The target is a cupredoxin domain-containing protein from Alicyclobacillus, and this sequence may represent one domain of it: MHRKPPFLKIAQVFIPPLISLMLWGCMSMVSLRMDSGHVASLQIPPVWAQTNVRIVLRDGGIQPVQIETAAGEAVHLTVVNEGLQVHNLVIPDFYVFLPNLSAGEQTTASFTPSRAGRFPYYSDKAVNGRRQPEPGMQGTLIVR

The starting design is a minibinder of 74 residues: MIKVVLEKNMSEEEIIKKIEEKLKEEGYDPNAPFSVKGEPKDGKLYLYLIPDENASFEELLEQVYKMYDRFVNQ

A model of the two together, with the target as the first chain:
Amino acid sequence: MHRKPPFLKIAQVFIPPLISLMLWGCMSMVSLRMDSGHVASLQIPPVWAQTNVRIVLRDGGIQPVQIETAAGEAVHLTVVNEGLQVHNLVIPDFYVFLPNLSAGEQTTASFTPSRAGRFPYYSDKAVNGRRQPEPGMQGTLIVR
Amino acid sequence: MIKVVLEKNMSEEEIIKKIEEKLKEEGYDPNAPFSVKGEPKDGKLYLYLIPDENASFEELLEQVYKMYDRFVNQ
Repeated sequence: MHRKPPFLKIAQVFIPPLISLMLWGCMSMVSLRMDSGHVASLQIPPVWAQTNVRIVLRDGGIQPVQIETAAGEAVHLTVVNEGLQVHNLVIPDFYVFLPNLSAGEQTTASFTPSRAGRFPYYSDKAVNGRRQPEPGMQGTLIVR
Repeated sequence: MIKVVLEKNMSEEEIIKKIEEKLKEEGYDPNAPFSVKGEPKDGKLYLYLIPDENASFEELLEQVYKMYDRFVNQ
């Protein structure tokens, strides 16, 4: 049982459980067994459709202001704070509530929208004990 | 991946305790680094804890509290 990539520190080749591996053996190498899954940044994930989005936060700004995807399609976010103030990213309708990011920090998250519609995403802040979207830091997730 | 199930009408102390006990049950240090995904289902909030070496327990709880607030106010 069994991958990599370049992140030197990754990664073990994985194996969810005996995942595995079930494998197969024999020497049958047919190698093929997919064993190999993979797969870090060095390989293109075998897909079926998925959405990869980089969200950039700035003091009073967010980009993109619109993301399009489809119900049932995994969304992989990379969120980076290029501002000087602390910001976060939330998509409440899909229970995405990322932690606060200090200046220059980034994080990743994934979720799969379960239904079509238009859903806000934004950075929020506590103001007088209530959470509110930060001005200018809202976008729309459009799920078809 | 570690699953924790929350019900309505739990206090913050009960939520913390449930998460800590589940982590201990699964053999993890109480402060082991996890992030979280949440999903409402059948009147409960399902939390899925995911290893994340850049996370902290304090960040995990902050995310859980926001998810829980959404869950009980829906």

The site on the target lies mostly in loops, which supply Asn88, Val90, Pro92, Asp93, Tyr95, Phe97, Leu98, Pro99 and Asn100, while strands contribute Ser110, Asp124 and Arg131. The binder faces this mix of rings and polar groups with its second helix and its second and third strands.

All structures and effects here come from a predictive model, and none is confirmed by experiment. Each step mutates the baseline, meaning the best design so far, and is compared with it.

## Step 1: Arg70

Binder Arg70, in the second helix, lies against target Pro92, Asp93, Tyr95 and Phe97 and forms a salt bridge with Asp93. What happens when p.Arg70Tyr trades its charge for a ring?

Prediction: The variant underperforms in silico by a wide margin and has no reliable placement on the target. Tyrosine cannot form the salt bridge, which may be costly in this background. The baseline stays.

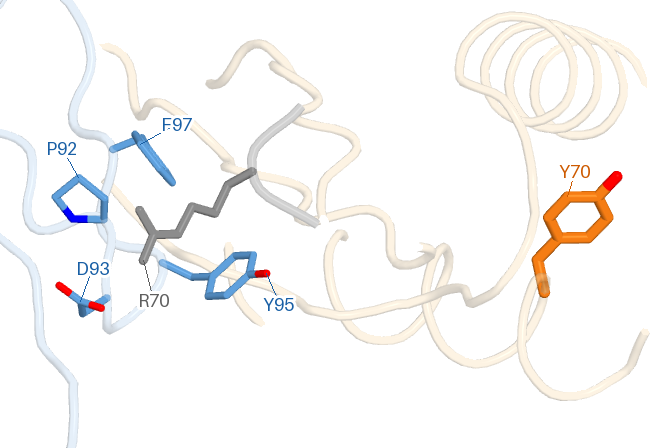
The mutation p.Arg70Tyr is laid onto the baseline pose near target Pro92, Asp93, Tyr95 and Phe97, with the old side chain gray, the new one orange and target residues blue. Here and below, any dashes link polar atoms that lie close in one sampled model; the text counts only contacts that most of the models share.

## Step 2: Met67 and Phe71

In the same helix, binder Met67 touches target Tyr95 and Phe97, and binder Phe71 touches Tyr95. How does p.Met67Gln + p.Phe71Leu fare?

Prediction: The pair badly underperforms in silico, leaving the binding mode uncertain. A polar amide and a smaller side chain probably cover the target's rings less well, though neither mutation can be blamed individually.

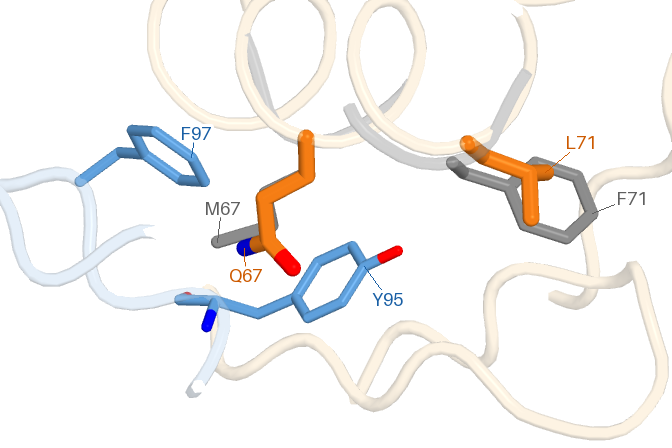
The pair p.Met67Gln + p.Phe71Leu is overlaid on the baseline pose beside target Tyr95 and Phe97.

## Step 3: Lys37

Binder Lys37, on the second strand, donates a hydrogen bond to target Ser110. Can the neutral amide of p.Lys37Gln take its place?

Prediction: With glutamine, the design heavily underperforms in silico, and the model cannot place it with confidence. Glutamine can donate hydrogen bonds too, so lysine's reach or charge may be what matters.

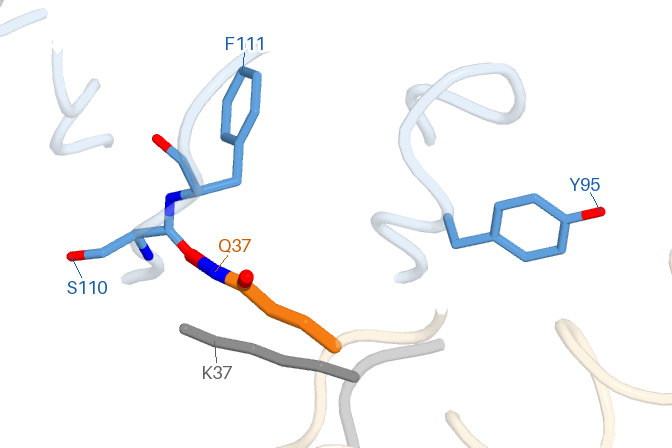
The mutation p.Lys37Gln is shown with target Tyr95, Ser110 and Phe111.

## Step 4: Ser35

Binder Ser35, also on the second strand, has no lasting contact with the target. What does a larger, hydrophobic side chain do in p.Ser35Leu?

Prediction: It underperforms in silico, and severely, with no dependable pose. The contacts do not explain this, although an effect on the binder's own fold is possible.

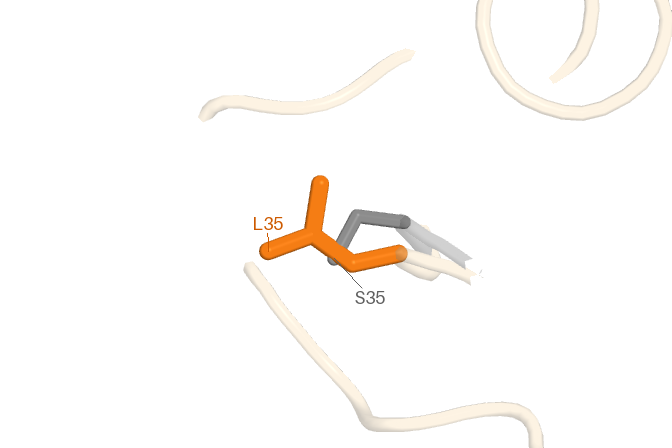
The mutation p.Ser35Leu is shown with no target residue near enough to draw.

## Step 5: Met1

Binder Met1 sits in a loop at the start of the chain and makes no steady contact with the target. Does adding a negative charge with p.Met1Glu matter?

Prediction: This variant greatly underperforms in silico and finds no trustworthy placement. No lost contact accounts for it, which suggests that the starting complex is easily unsettled.

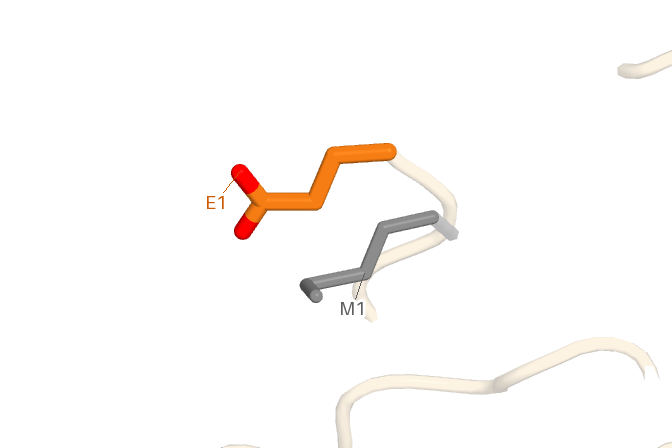
The mutation p.Met1Glu is laid onto the baseline pose, with no target residue within drawing range.

## Step 6: Phe71

The ring of binder Phe71 rests against target Tyr95. How does a small, branched side chain compare in p.Phe71Val?

Prediction: Valine underperforms in silico by a large margin, and the pose becomes uncertain. It probably falls short of Tyr95, and its branching near the backbone is also a poor fit for a helix.

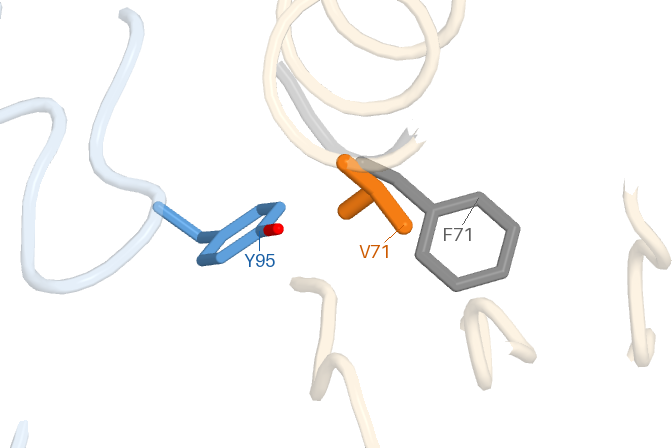
The mutation p.Phe71Val is overlaid on the baseline pose next to target Tyr95.

## Step 7: Pro40

Binder Pro40 meets target Tyr95 from the second strand. What follows from p.Pro40Val, which offers similar bulk without the ring?

Prediction: The design sharply underperforms in silico and lacks a credible docked position. Proline's compact shape and backbone restraint may count for more here than hydrophobicity alone.

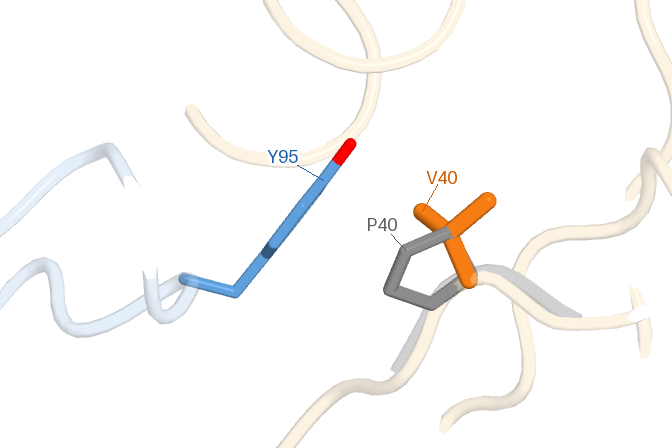
The mutation p.Pro40Val is laid onto the baseline pose beside target Tyr95.

## Step 8: Met67

Binder Met67 spans target Tyr95 and Phe97. What is the effect of trimming it to a methyl group with p.Met67Ala?

Prediction: Alanine strongly underperforms in silico, with no reliable pose. Since it suits helices well, the likelier cause is the loss of a long nonpolar side chain against both rings.

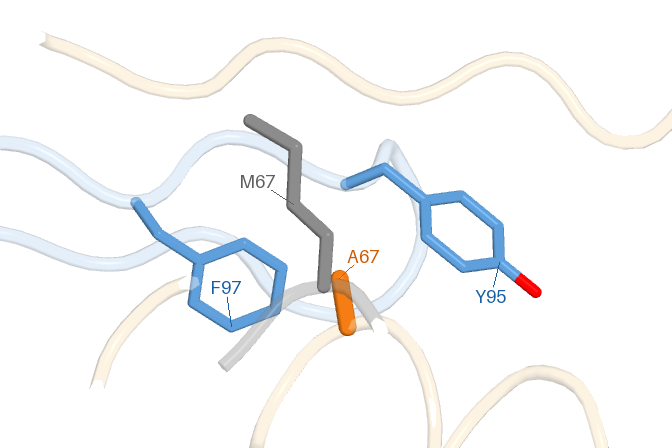
The mutation p.Met67Ala is shown with target Tyr95 and Phe97.

## Step 9: Arg70

Binder Arg70 still pairs with target Asp93 and touches Pro92, Tyr95 and Phe97. How does the larger ring system of p.Arg70Trp do?

Prediction: Tryptophan underperforms in silico by a long way, and the model settles on no convincing complex. In this background, extra aromatic surface apparently does not make up for losing arginine.

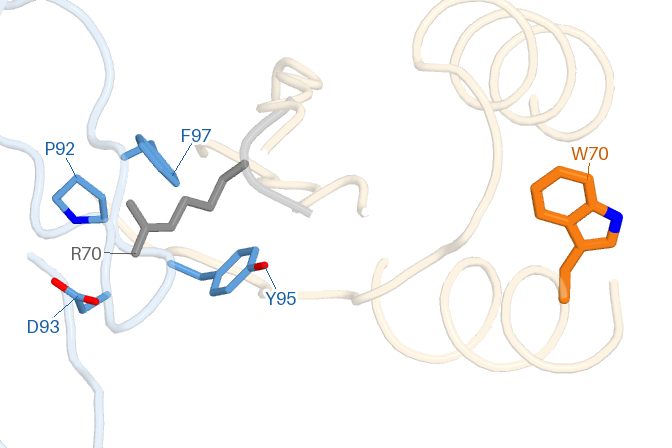
The mutation p.Arg70Trp is overlaid on the baseline pose among target Pro92, Asp93, Tyr95 and Phe97.

## Step 10: Gly38

Binder Gly38, on the second strand, only grazes target Tyr95. What does one added methyl group do in p.Gly38Ala?

Prediction: The variant outperforms the baseline in silico. The pose shifts, and Ala38 now nestles against Tyr95. The methyl probably fills a small gap, and it may also steady the strand, since alanine is less flexible than glycine. This design becomes the baseline.

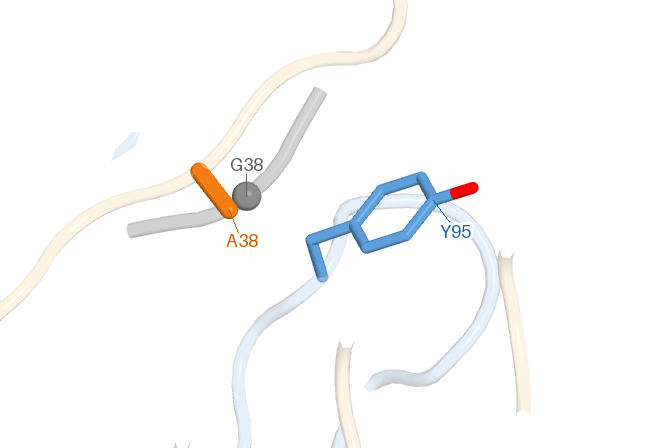
The mutation p.Gly38Ala is shown beside target Tyr95.

## Step 11: Arg70

With Ala38 in place, binder Arg70 keeps its salt bridge to target Asp93 and its contacts with Pro92, Tyr95 and Phe97. How does p.Arg70Tyr fare on this baseline?

Prediction: Again it heavily underperforms in silico and cannot be placed reliably. Ala38 alone is evidently not enough to support the exchange, so the baseline is unchanged.

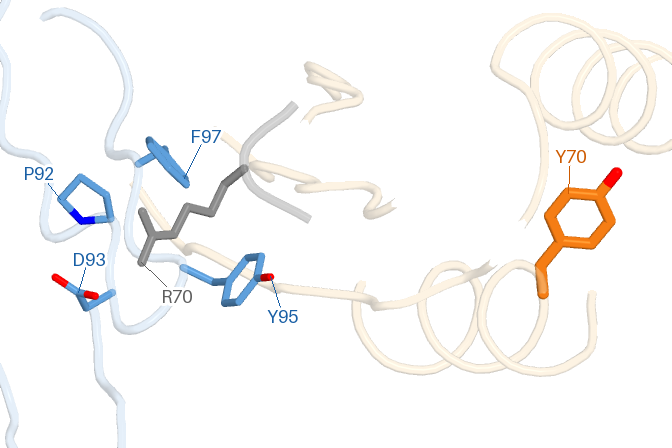
The mutation p.Arg70Tyr is laid onto the baseline pose near target Pro92, Asp93, Tyr95 and Phe97.

## Step 12: Glu53 and Arg70

Binder Glu53 lies in a loop without steady target contact, while binder Arg70 bridges to target Asp93 and touches Pro92, Tyr95 and Phe97. What comes of p.Glu53Ile + p.Arg70Tyr?

Prediction: Together they outperform the baseline in silico, and both are carried forward. In a shifted pose, Tyr70 lies against target Pro92, Tyr95 and Phe97 but gives up Asp93. Binder Glu62 gains contact with target Pro99 and a hydrogen bond to the backbone of Asn100. Meanwhile, binder Gln63 loses its hydrogen bond to the backbone of target Phe97, and binder Lys66 no longer leans on target Arg131.

This variant differs from the previous step only by Ile53, so that residue makes the difference when Tyr70 is present. Yet it has no steady target contact, and the contacts do not explain its effect. It may favor a binder conformation in which tyrosine fits. Ile53 is not tested on its own.

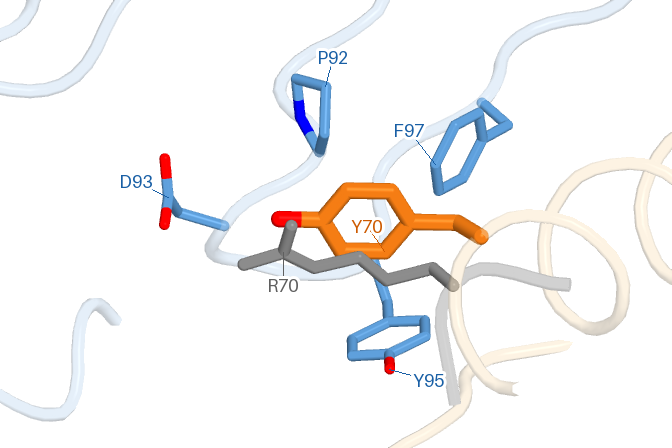
The mutation p.Arg70Tyr is shown with target Pro92, Asp93, Tyr95 and Phe97.

## Step 13: Leu45

Binder Leu45 reaches target Tyr95 from the third strand. What happens when p.Leu45His puts a polar ring there?

Prediction: Histidine underperforms in silico by a wide margin, leaving the pose in doubt. Its ring nitrogens need hydrogen bond partners, which this largely nonpolar spot probably lacks. Leucine stays.

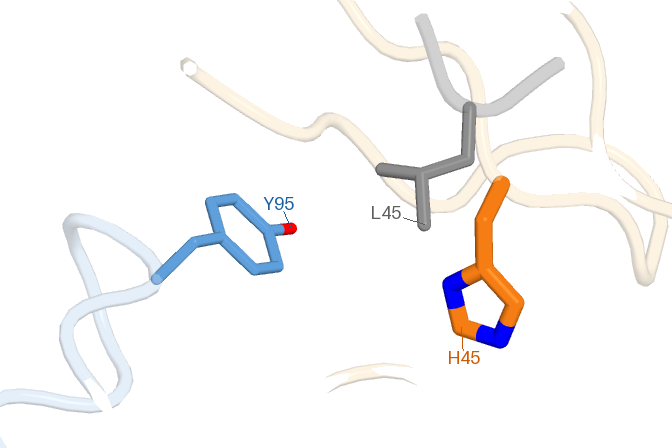
The mutation p.Leu45His is overlaid on the baseline pose beside target Tyr95.

## Step 14: Phe71

Binder Phe71 remains in contact with target Tyr95. Does the extra hydroxyl of p.Phe71Tyr change anything?

Prediction: The variant roughly matches the baseline in silico and is not adopted. Tyr71 keeps the contact with Tyr95. Taken with the valine result, this suggests that the large ring matters and the hydroxyl adds little.

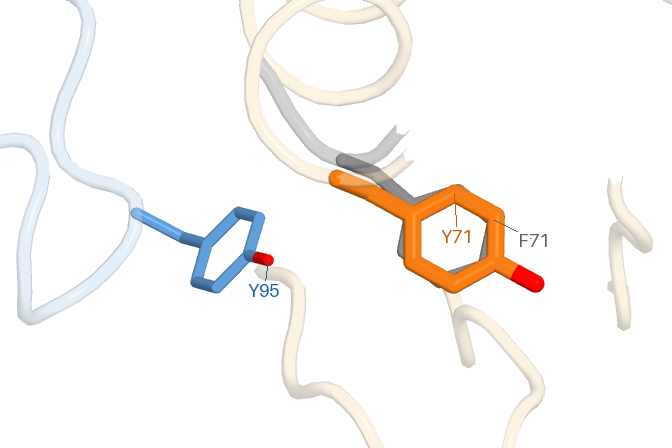
The mutation p.Phe71Tyr is shown next to target Tyr95.

## Step 15: Lys66

Binder Lys66, in the second helix, touches target Phe97 and sits near the like charge of target Arg131. How does p.Lys66Arg, which keeps the positive charge, compare?

Prediction: Arginine outperforms lysine in silico and enters the baseline. Arg66 keeps the Phe97 contact, lies against Arg131 and forms a salt bridge with target Asp124. Its longer reach and flat guanidinium group probably allow these gains, which seem to outweigh the positive charge still nearby.

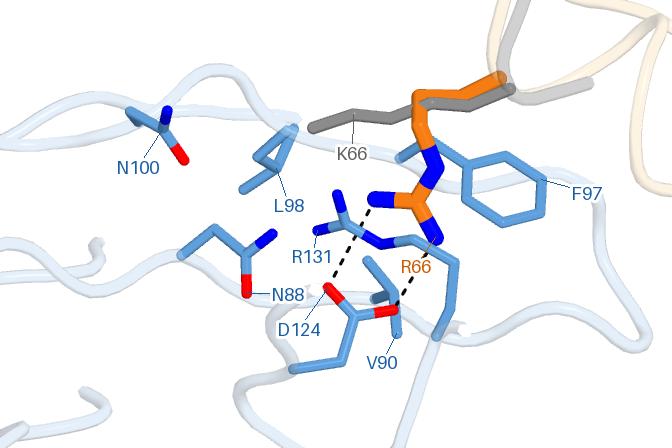
The mutation p.Lys66Arg is shown among target residues including Phe97, Asp124 and Arg131.

## Step 16: Ala32

Binder Ala32 occupies a loop and has no persistent target contact. What does a large aromatic side chain bring in p.Ala32Tyr?

Prediction: The design performs about level with the baseline in silico. The pose shifts, but Tyr32 finds no steady partner on the target, which probably explains the lack of gain. Alanine is retained.

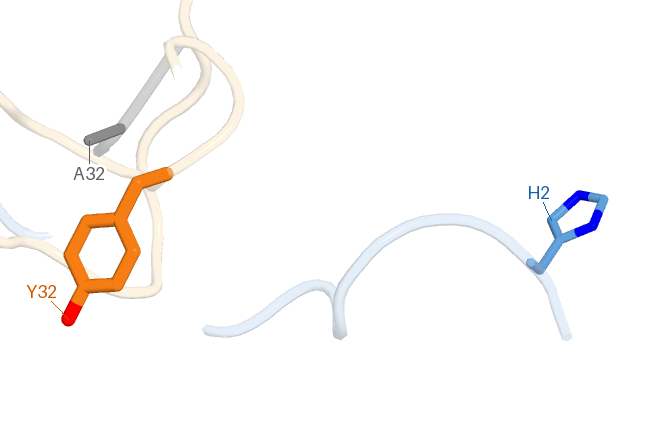
The mutation p.Ala32Tyr is shown with target His2.

## Step 17: Ala38 and Pro40

Binder Ala38 and Pro40 both touch target Tyr95. What results when p.Ala38Ile + p.Pro40Gly enlarges one side chain and removes the other?

Prediction: The combination severely underperforms in silico, with no dependable placement. Isoleucine may crowd Tyr95, and glycine may loosen the strand while giving up a contact, but the two effects cannot be separated.

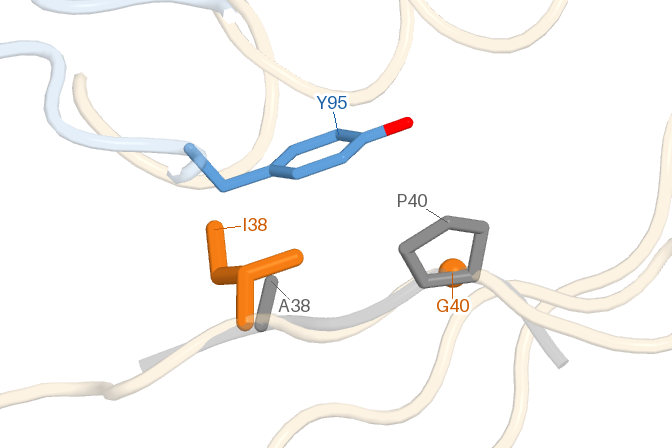
The pair p.Ala38Ile + p.Pro40Gly is laid onto the baseline pose beside target Tyr95.

## Step 18: Pro40

Binder Pro40 sets its rigid ring against target Tyr95. How does a long, flexible side chain do in p.Pro40Met?

Prediction: Methionine underperforms in silico and is not kept. Met40 still touches Tyr95, but the pose shifts. Binder Gln63 regains its hydrogen bond to the backbone of target Phe97, while binder Glu59 loses contact with target Pro99. As with valine, a hydrophobic replacement seems unable to supply proline's shape and restraint.

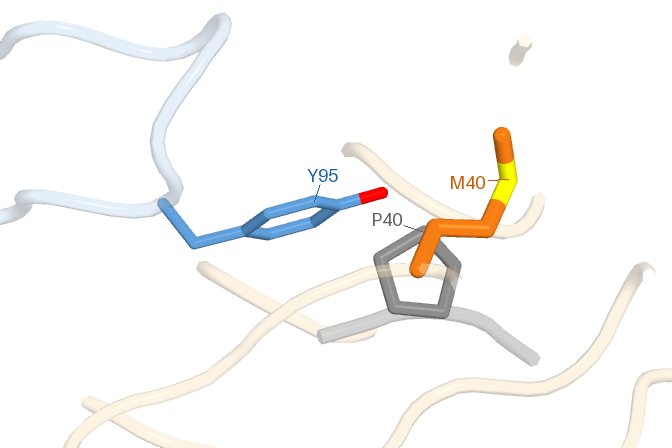
The mutation p.Pro40Met is shown next to target Tyr95.

## What the target favors

The best design is the baseline from step 15, carrying p.Gly38Ala + p.Glu53Ile + p.Lys66Arg + p.Arg70Tyr. It far outperforms the starting design in silico, and its interface is predicted with confidence.

Its sequence is: MIKVVLEKNMSEEEIIKKIEEKLKEEGYDPNAPFSVKAEPKDGKLYLYLIPDINASFEELLEQVYRMYDYFVNQ

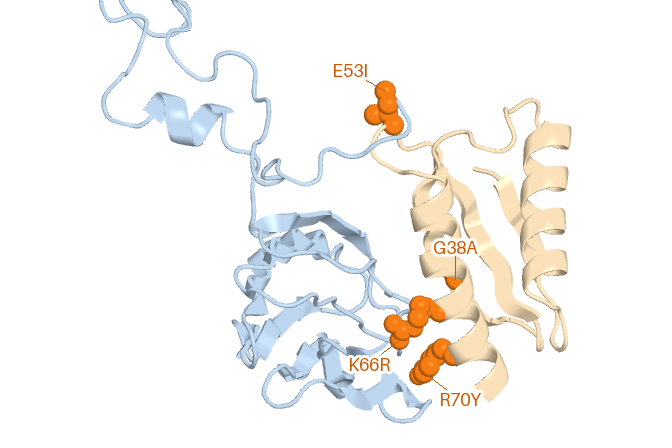
The final complex is shown with the target pale blue, the binder pale orange and the side chains that differ from the start as orange spheres.

The predictions favor a close, largely nonpolar cradle for target Tyr95, built from binder positions 38, 40, 45, 67, 70 and 71. They prefer a small alanine at 38, proline at 40, leucine at 45, a long nonpolar side chain at 67 and an aromatic ring at 71, where phenylalanine and tyrosine do about equally well.

Binder Arg66, Met67 and Tyr70 cover target Phe97, and binder Glu59 and Gln63 rest against target Pro99. At 66, arginine is favored and reaches target Asp124. At 70, tyrosine is favored only in the company of Ile53; without that partner, the predictions prefer arginine and its salt bridge to target Asp93.

The predictions argue against shrinking binder residues 67 or 71, putting histidine at 45, or replacing Pro40. In the starting design they also disfavor glutamine at 37, tryptophan at 70, and even leucine at 35 or glutamate at 1, so a position with no target contact should not be assumed free to change.